Mutating a minibinder against an AraC family transcriptional regulator

The target, an AraC family transcriptional regulator: MCHPAWRQALIAEQRLLDFARLRRVRDRIDREYARPLDVEALARDAGMPPGQLARHFRDAYGQSPYAFVTERRIEHAMALLRHGDHGPAELGRTVGCPSTAVFVARFTESAGMPPAEYRRRAAAEAAGLPWWPLPPRRRSAPSRIGEAPASTAGLA

The starting binder: MQRFLNDRERRIFFRLIRRFINAIARIAREDGDEEGRRAVRYFSRQAARRARENMNPEDFEEFFR

Predicted starting complex, target first:
Amino acid sequence: MCHPAWRQALIAEQRLLDFARLRRVRDRIDREYARPLDVEALARDAGMPPGQLARHFRDAYGQSPYAFVTERRIEHAMALLRHGDHGPAELGRTVGCPSTAVFVARFTESAGMPPAEYRRRAAAEAAGLPWWPLPPRRRSAPSRIGEAPASTAGLA
Amino acid sequence: MQRFLNDRERRIFFRLIRRFINAIARIAREDGDEEGRRAVRYFSRQAARRARENMNPEDFEEFFR
Repeated sequence: MCHPAWRQALIAEQRLLDFARLRRVRDRIDREYARPLDVEALARDAGMPPGQLARHFRDAYGQSPYAFVTERRIEHAMALLRHGDHGPAELGRTVGCPSTAVFVARFTESAGMPPAEYRRRAAAEAAGLPWWPLPPRRRSAPSRIGEAPASTAGLA
Repeated sequence: MQRFLNDRERRIFFRLIRRFINAIARIAREDGDEEGRRAVRYFSRQAARRARENMNPEDFEEFFR
């Protein structure tokens, strides 16, 4: 029935079509990274199983879809810190991270410093002040997430 | 074209479409009867479609150098 050369052409065409599906996923992530990530929905858009999506996306873009989403979220957070005054919890929600702890960890990995320090440097640069002198406020400089004593102690 | 392939995507797409074109050429060499010619025409149209969907004029120039 099917000549071997015809089968090879069908396979080659399918690989081109799969690539187009991966580009649609990339485009969706670029538009929607701040919304909750649903890898199953991304896989449905690509028309392939989630494991196949992750493998093909990594082959094409050098990282998993989740890592790609995270990178976009952190880039957005950096921009917000340069131009606003969000706290870490609100910032994590705004850029779509599932928790403040995850946000702070991923931000620190990517930026090389915690969000609060990044913000202080950005604010000092904008004001023309030396960025290293002060931590301005109250309190809690969490090592990961605010592990601050004031965090709740039933006072709320 | 409103979308552009980034550098990594360009490398991958060029590799994939070259493989497709090579497979089409193989049909022409190995299946030269009327069925083979119909297949070559069909797959060549598909290849042209994929190229138009993904390549801007600069990409076309680079691919055909």

All structures and outcomes here are computed predictions, untested by experiment.

1. Is the E9N+E35K variant predicted to be a stronger binder than the starting design? In the binder's first helix, Glu9 touches target Phe19, forms a salt bridge with Arg26 and hydrogen-bonds to Tyr61. In its second, Glu35 rests against target Trp6. Result: No, far weaker. No reliable bound arrangement emerges. Shorter, neutral asparagine probably cannot replace the salt bridge, though E35K may contribute.

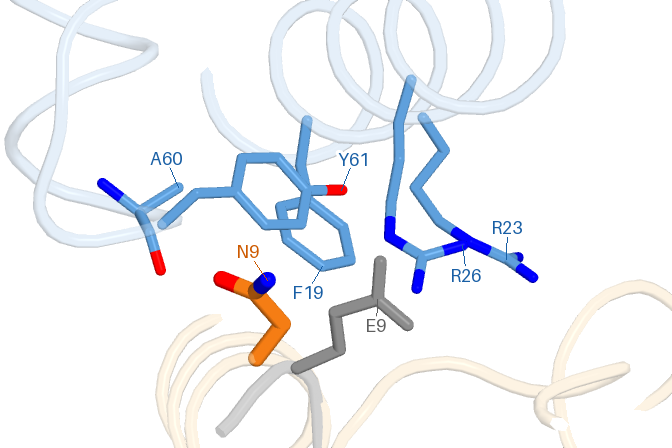
E9N overlaid on the earlier pose near target Phe19, Arg26 and Tyr61, with the old side chain gray, the new orange and target residues blue. Dashes in these pictures mark polar contacts in a single prediction; the discussion ignores those that don't recur across predictions.

2. How does E9L+R26L affect recognition of the target? Binder Glu9 pairs with target Arg26, while the binder's own Arg26 touches target Ala5 and hydrogen-bonds to Gln8. Result: Predicted recognition suffers badly. The binder cannot be placed with confidence. Leucine offers neither charge nor side-chain hydrogen bonds, so either loss could matter.

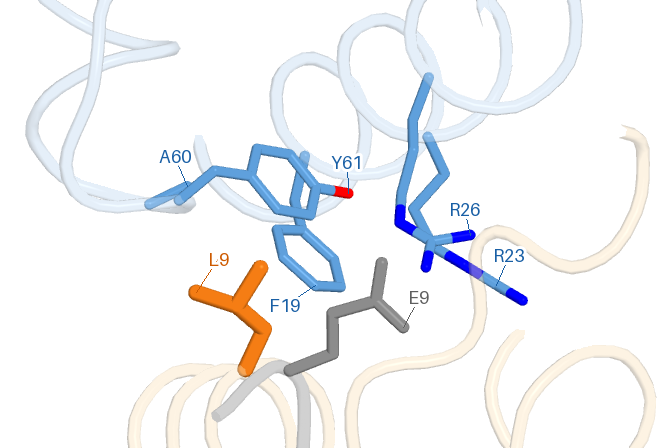
E9L overlaid on the earlier pose, near target Phe19, Arg26 and Tyr61.

3. If the binder carried F20V+A23G, would binding get stronger? In its first helix, Phe20 covers target Ala9, Ala12, Glu13 and Leu16, and Ala23 meets target Gln8 and Ala9. Result: No, it is predicted to weaken sharply. Val20 reaches only target Ala12, and Gly23 hardly makes contact. The smaller residues probably leave too much surface uncovered.

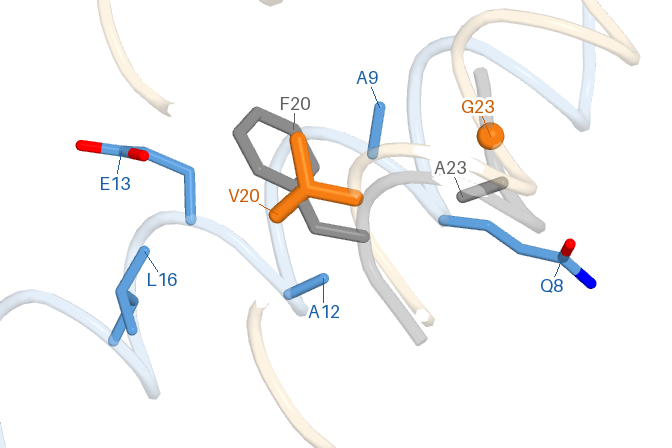
F20V+A23G beside target Gln8, Ala9, Ala12, Glu13 and Leu16.

4. After R8G+E35I, does the binder bind more or less avidly? Its Arg8 lies against target Tyr61, and its Glu35 against target Trp6. Result: Apparently neither; predicted binding looks unchanged. Gly8 makes no lasting contact, while Ile35 still meets Trp6, suggesting that neither original charge is essential. The starting design stays.

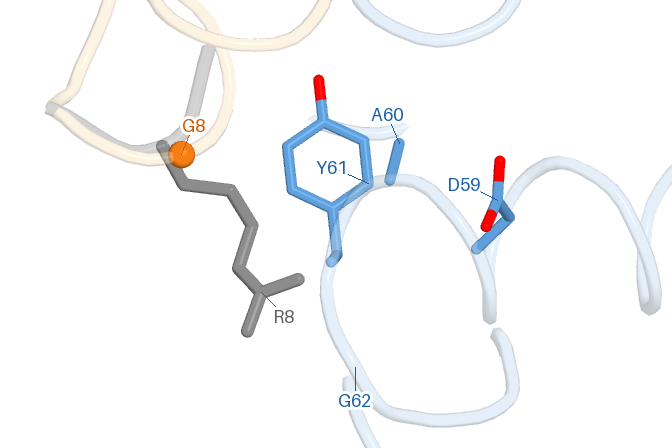
R8G near target Ala60 and Tyr61.

5. Is R50F+N54Q predicted to strengthen or weaken binding? In the binder's second helix, Arg50 pairs with target Glu13 and touches Leu16 and Leu17, while Asn54 hydrogen-bonds to target Arg23. Result: Predicted to strengthen it, making this the best design so far. Phe50 keeps the same neighbours without the salt bridge, Gln54 keeps the hydrogen bond and adds target Phe19, and binder Glu9 gains a salt bridge to Arg23. An aromatic ring plausibly suits the leucine patch, but either mutation could be responsible.

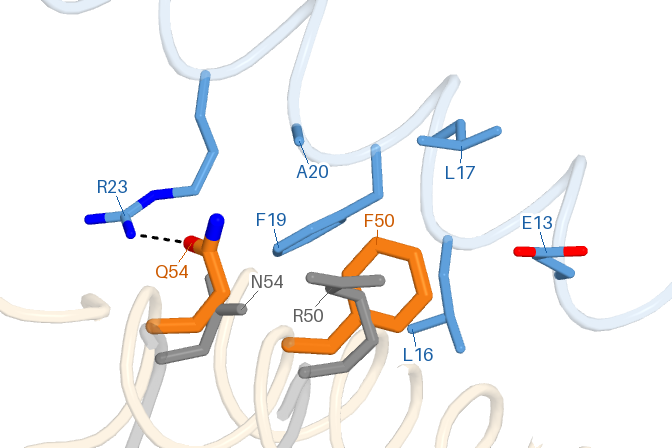
R50F+N54Q beside target Glu13, Leu16, Leu17, Phe19 and Arg23.

6. Is E9I+Q54H expected to bind more strongly than the best design so far? Binder Glu9 now bridges target Arg23 and Arg26, and binder Gln54 contacts target Phe19 and Arg23. Result: No, much more weakly. No dependable complex is predicted. Isoleucine probably leaves the arginines short of an acidic partner, though the histidine may also hurt.

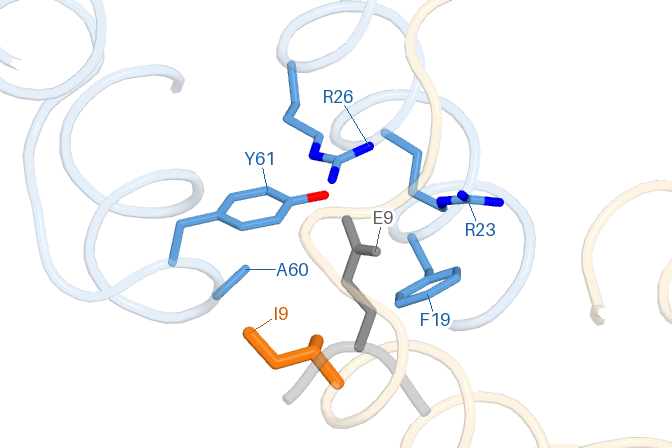
E9I overlaid on the earlier pose, near target Arg23, Arg26 and Tyr61.

7. What does R19G+A23F do to recognition? Binder Arg19 only grazes target Ala12, and binder Ala23 sits against target Gln8 and Ala9. Result: Predicted recognition looks essentially the same, so neither is kept. Phe23 adds contact with Ala12, while binder Ile17 loses target Leu16. There seems to be room for a ring here, without a net gain for the pair.

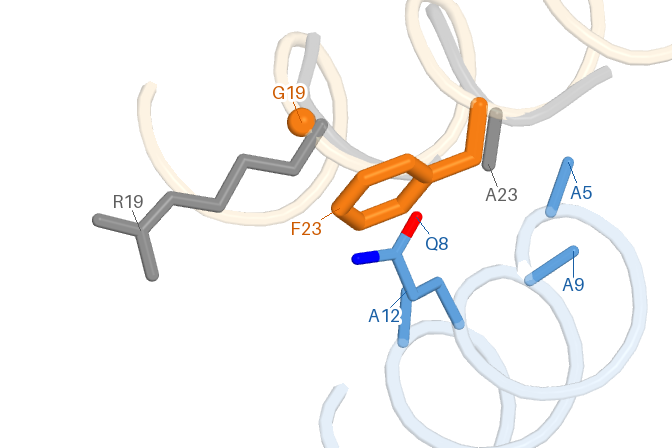
R19G+A23F near target Gln8, Ala9 and Ala12.

8. Would binding get stronger with E9D+Q46N? Besides bridging the target's arginines, binder Glu9 hydrogen-bonds to target Tyr61; binder Gln46 just brushes target Glu13. Result: No, it is predicted to weaken instead. Asp9 keeps the salt bridges but loses Tyr61, while Asn46 hydrogen-bonds to Glu13. This suggests that reach matters at position 9 as well as charge.

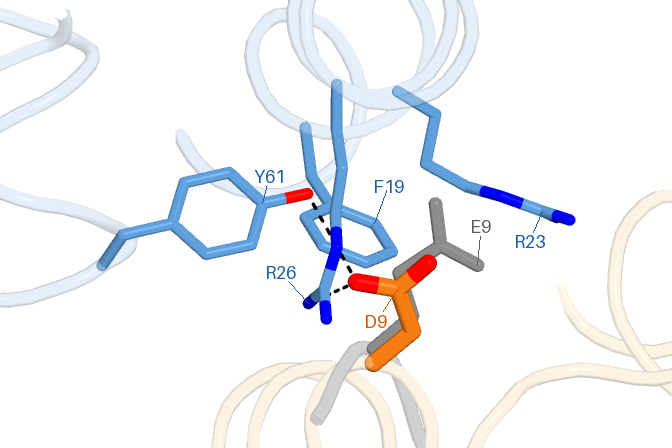
E9D near target Arg23, Arg26 and Tyr61, with the old binder overlaid on the new pose.

9. After E9D+E35R, is binding more or less avid? Binder Glu9 nestles among target Phe19, Arg23, Arg26 and Tyr61, and binder Glu35 touches target Trp6. Result: Less avid, the prediction suggests. Arg35 still meets Trp6, and Asp9 keeps its salt bridges and the Tyr61 hydrogen bond. However, binder Leu5 and Arg8 lose target Phe19 and Ala60, respectively. Accommodating the shorter acid may cost contacts nearby.

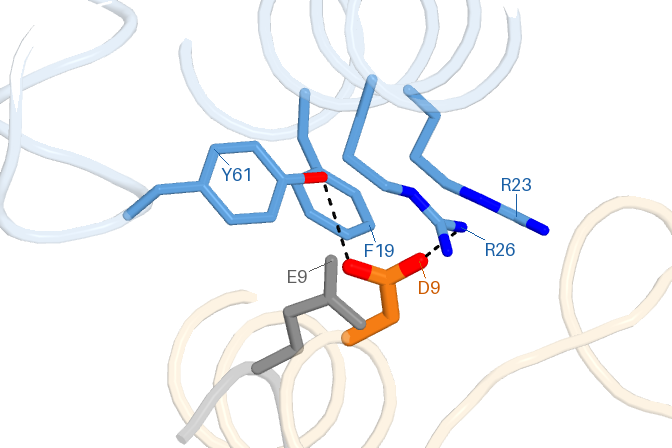
E9D beside target Phe19, Arg23, Arg26 and Tyr61.

10. Is R3G+R8N predicted to strengthen or weaken binding? Arg3, in the binder's opening loop, pairs with target Asp27. Binder Arg8 touches target Ala60 and Tyr61 and hydrogen-bonds to the Ala60 backbone. Result: Neither; predicted binding stays about the same, and the pair is dropped. The salt bridge and packing go, but Asn8 still bonds to Ala60 and Gly3 retains a backbone hydrogen bond to target Arg23. Both binder arginines seem dispensable.

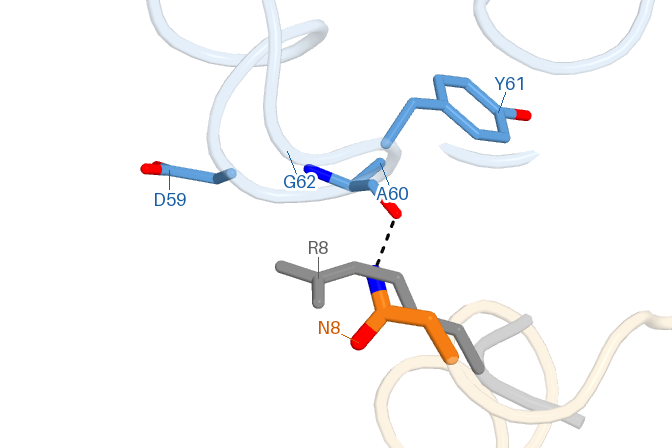
R8N near target Ala60 and Tyr61.

11. Is Y42R+F43R a stronger predicted binder than the best design so far? In the binder's second helix, Tyr42 skims target Glu13, and Phe43 lies on target Ala9 and Leu10. Result: No, far weaker. Arg42 finds no stable partner, Arg43 trades the packing for a salt bridge with Glu13, and binder Asp31 loses its hydrogen bond to target Trp6. The new charge pair apparently cannot repay those losses.

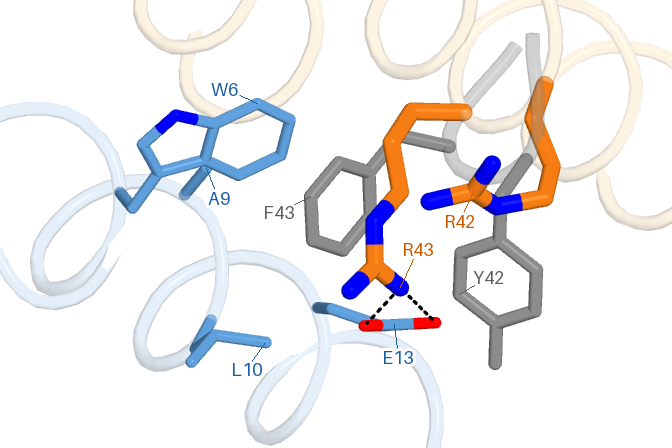
Y42R+F43R near target Trp6, Ala9, Leu10 and Glu13.

12. How does recognition respond to F20Y+R26M+E35I+F50W? Binder Phe20 spans the target helix from Ala9 to Leu16, and binder Arg26 hydrogen-bonds to target Gln8. Binder Glu35 meets target Trp6, and binder Phe50 covers target Glu13, Leu16 and Leu17. Result: Predicted recognition suffers. Tyr20 and Ile35 keep their contacts, Met26 loses Gln8, and Trp50 exchanges Glu13 for target Ala20. The lost hydrogen bond or the bulkier rings could be responsible.

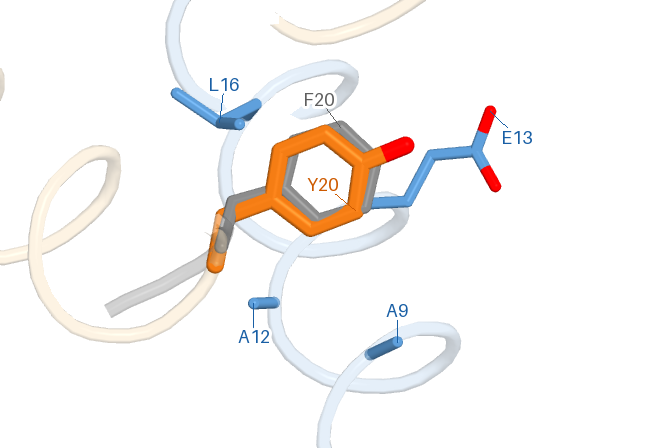
F20Y beside target Ala9, Ala12, Glu13 and Leu16.

13. If the binder carried A39G+R49P, would it bind more strongly? In its second helix, Ala39 rests on target Trp6, while Arg49 scarcely reaches target Leu17. Result: No, predicted binding would weaken greatly. No trustworthy binding position emerges. Glycine and proline both tend to destabilize helices, so the fold itself may suffer.

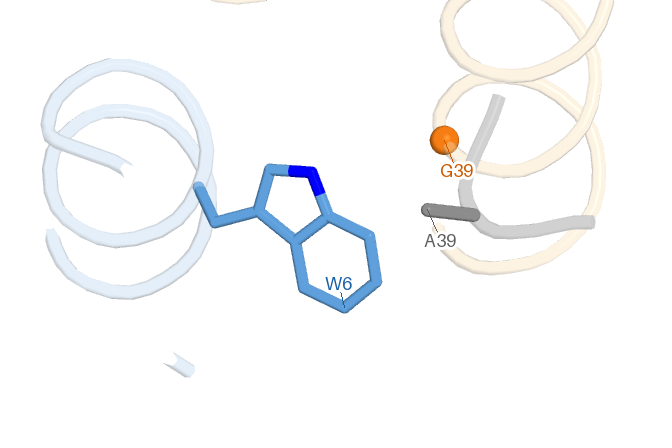
A39G overlaid on the earlier pose, beside target Trp6.

14. After F4P+I12L, does the binder hold on more or less avidly? Its loop residue Phe4 makes a backbone hydrogen bond to target Arg23, and its first-helix Ile12 touches target Phe19 and Ala60. Result: More avidly, by prediction, and both mutations carry forward. Pro4 and Leu12 keep the same partners, so contacts do not explain the gain. Proline may stiffen the loop, and leucine generally suits helices better than isoleucine.

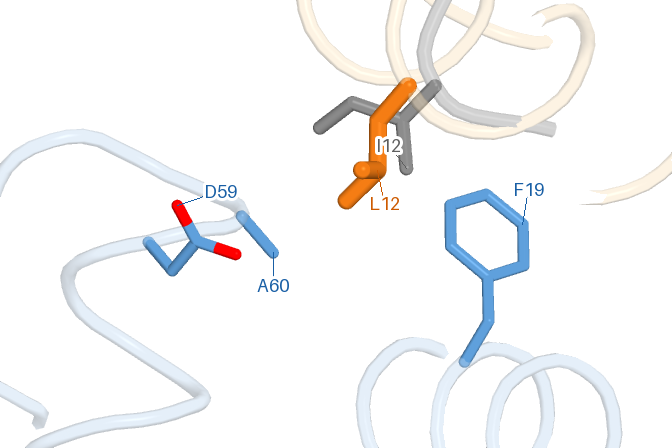
I12L near target Phe19, Asp59 and Ala60.

15. Is N6D+L12F+I17L+F43Y predicted to strengthen or weaken binding? Asn6, in the binder's loop, grazes target Arg26, and binder Leu12 meets target Phe19 and Ala60. Binder Ile17 touches target Leu16, and binder Phe43 covers target Ala9, Leu10 and Glu13. Result: Predicted to strengthen it, so this becomes the best design so far. Asp6 forms a salt bridge with target Arg26, Phe12 adds target Asp59, and binder Gln46 hydrogen-bonds to Glu13. Leu17 nearly loses contact, and Tyr43 lets go of Leu10. The extra acid and larger side chain at position 12 plausibly help, though neither is tested alone.

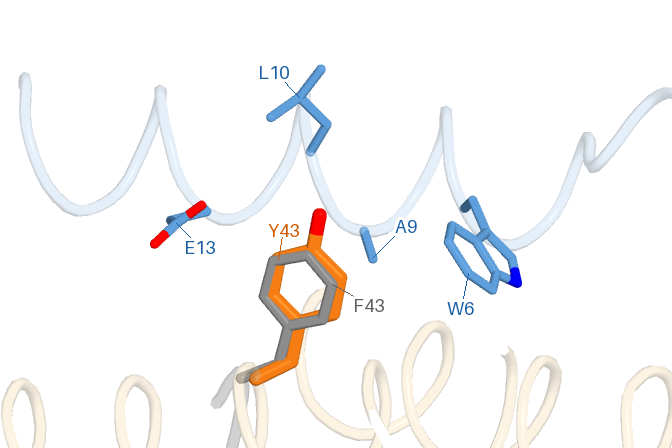
F43Y near target Trp6, Ala9, Leu10 and Glu13.

16. Is R3D+F20W predicted to bind more strongly than the best design so far? Binder Arg3 pairs with target Asp27, and binder Phe20 covers target Ala9, Ala12, Glu13 and Leu16. Result: No, far more weakly. Asp3 now faces the like charge of Asp27. Trp20 keeps its neighbours, but binder Leu16 loses target Phe19, and binder Gln46 and Phe50 lose Glu13. Repulsion, crowding or both may be at work.

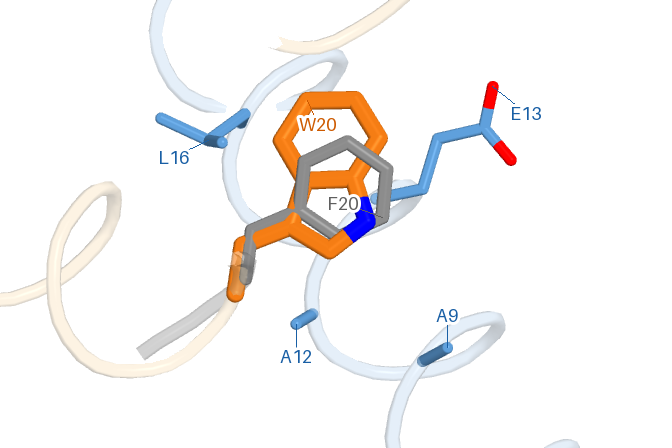
F20W beside target Ala9, Ala12, Glu13 and Leu16.

17. What effect does D6E+E9Y have on recognition? Binder Asp6 and Glu9 both pair with target Arg26, and Glu9 also engages target Phe19, Arg23 and Tyr61. Result: Predicted recognition suffers severely. The binder's placement becomes uncertain. Bulky, neutral tyrosine probably suits this positive site poorly, even with an acid retained at position 6.

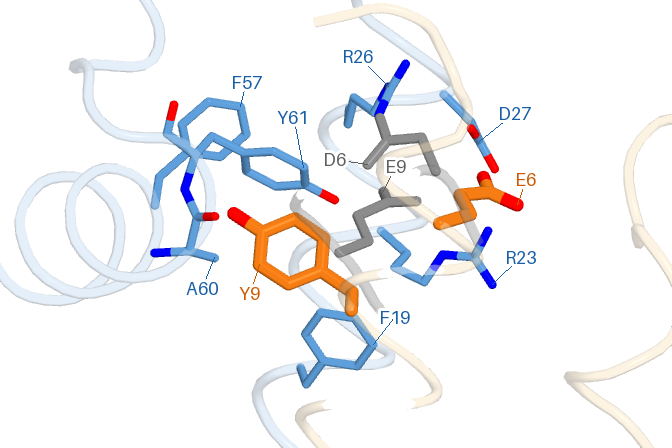
D6E+E9Y overlaid on the earlier pose, near target Arg23, Arg26 and Tyr61.

18. Would D6S+L16P make binding stronger? Binder Asp6 pairs with target Arg26, and binder Leu16, midway along the first helix, lies against the target's Arg15, Leu16 and Phe19. Result: No, it is predicted to weaken greatly. Ser6 has no lasting contact, and Pro16 loses Phe19. The missing salt bridge and a strained helix are both plausible causes.

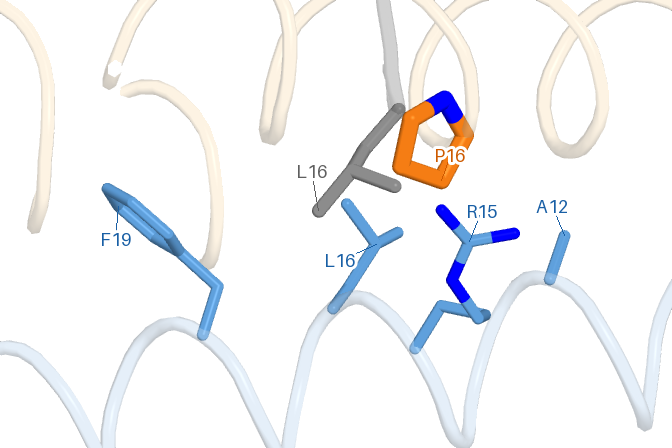
L16P near target Arg15, Leu16 and Phe19.

Design 15 is the best overall and is predicted to bind far better than the start. It carries F4P+N6D+I12F+I17L+F43Y+R50F+N54Q.

Its sequence: MQRPLDDRERRFFFRLLRRFINAIARIAREDGDEEGRRAVRYYSRQAARFAREQMNPEDFEEFFR

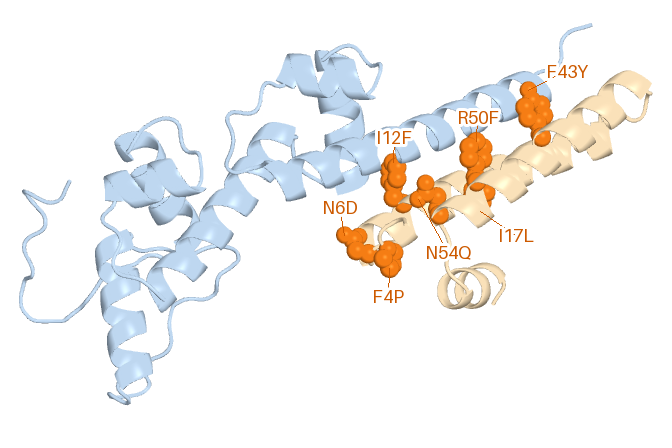
The final complex, with the target pale blue, the binder pale orange and side chains that differ from the start as orange spheres.

What does this target want? The predictions favor glutamate at binder position 9, with the charge and reach to engage target Arg23, Arg26 and Tyr61. Every design that replaces it fares worse, although each also carries another mutation, and those with aspartate lose least. An added aspartate at position 6 appears to suit the same positive patch.

Elsewhere, they favor mostly hydrophobic cover. Binder Leu5, Phe12, Phe13 and Leu16 surround target Phe19, with binder Gln54 alongside, hydrogen-bonding to target Arg23. Binder Phe20 and an aromatic ring at position 43 lie around target Ala9 and Glu13, and binder Phe50 covers target Leu16 and Leu17. Binder Ile27 and Ala39 meet target Trp6. Binder positions 8, 19 and 35 appear more forgiving.

The predictions disfavor designs that shrink or enlarge binder Phe20, put arginine at position 43, place an acid beside target Asp27 or introduce proline into either helix, though proline in the opening loop is accepted. Because the mutations all come in combinations, these preferences remain inferences.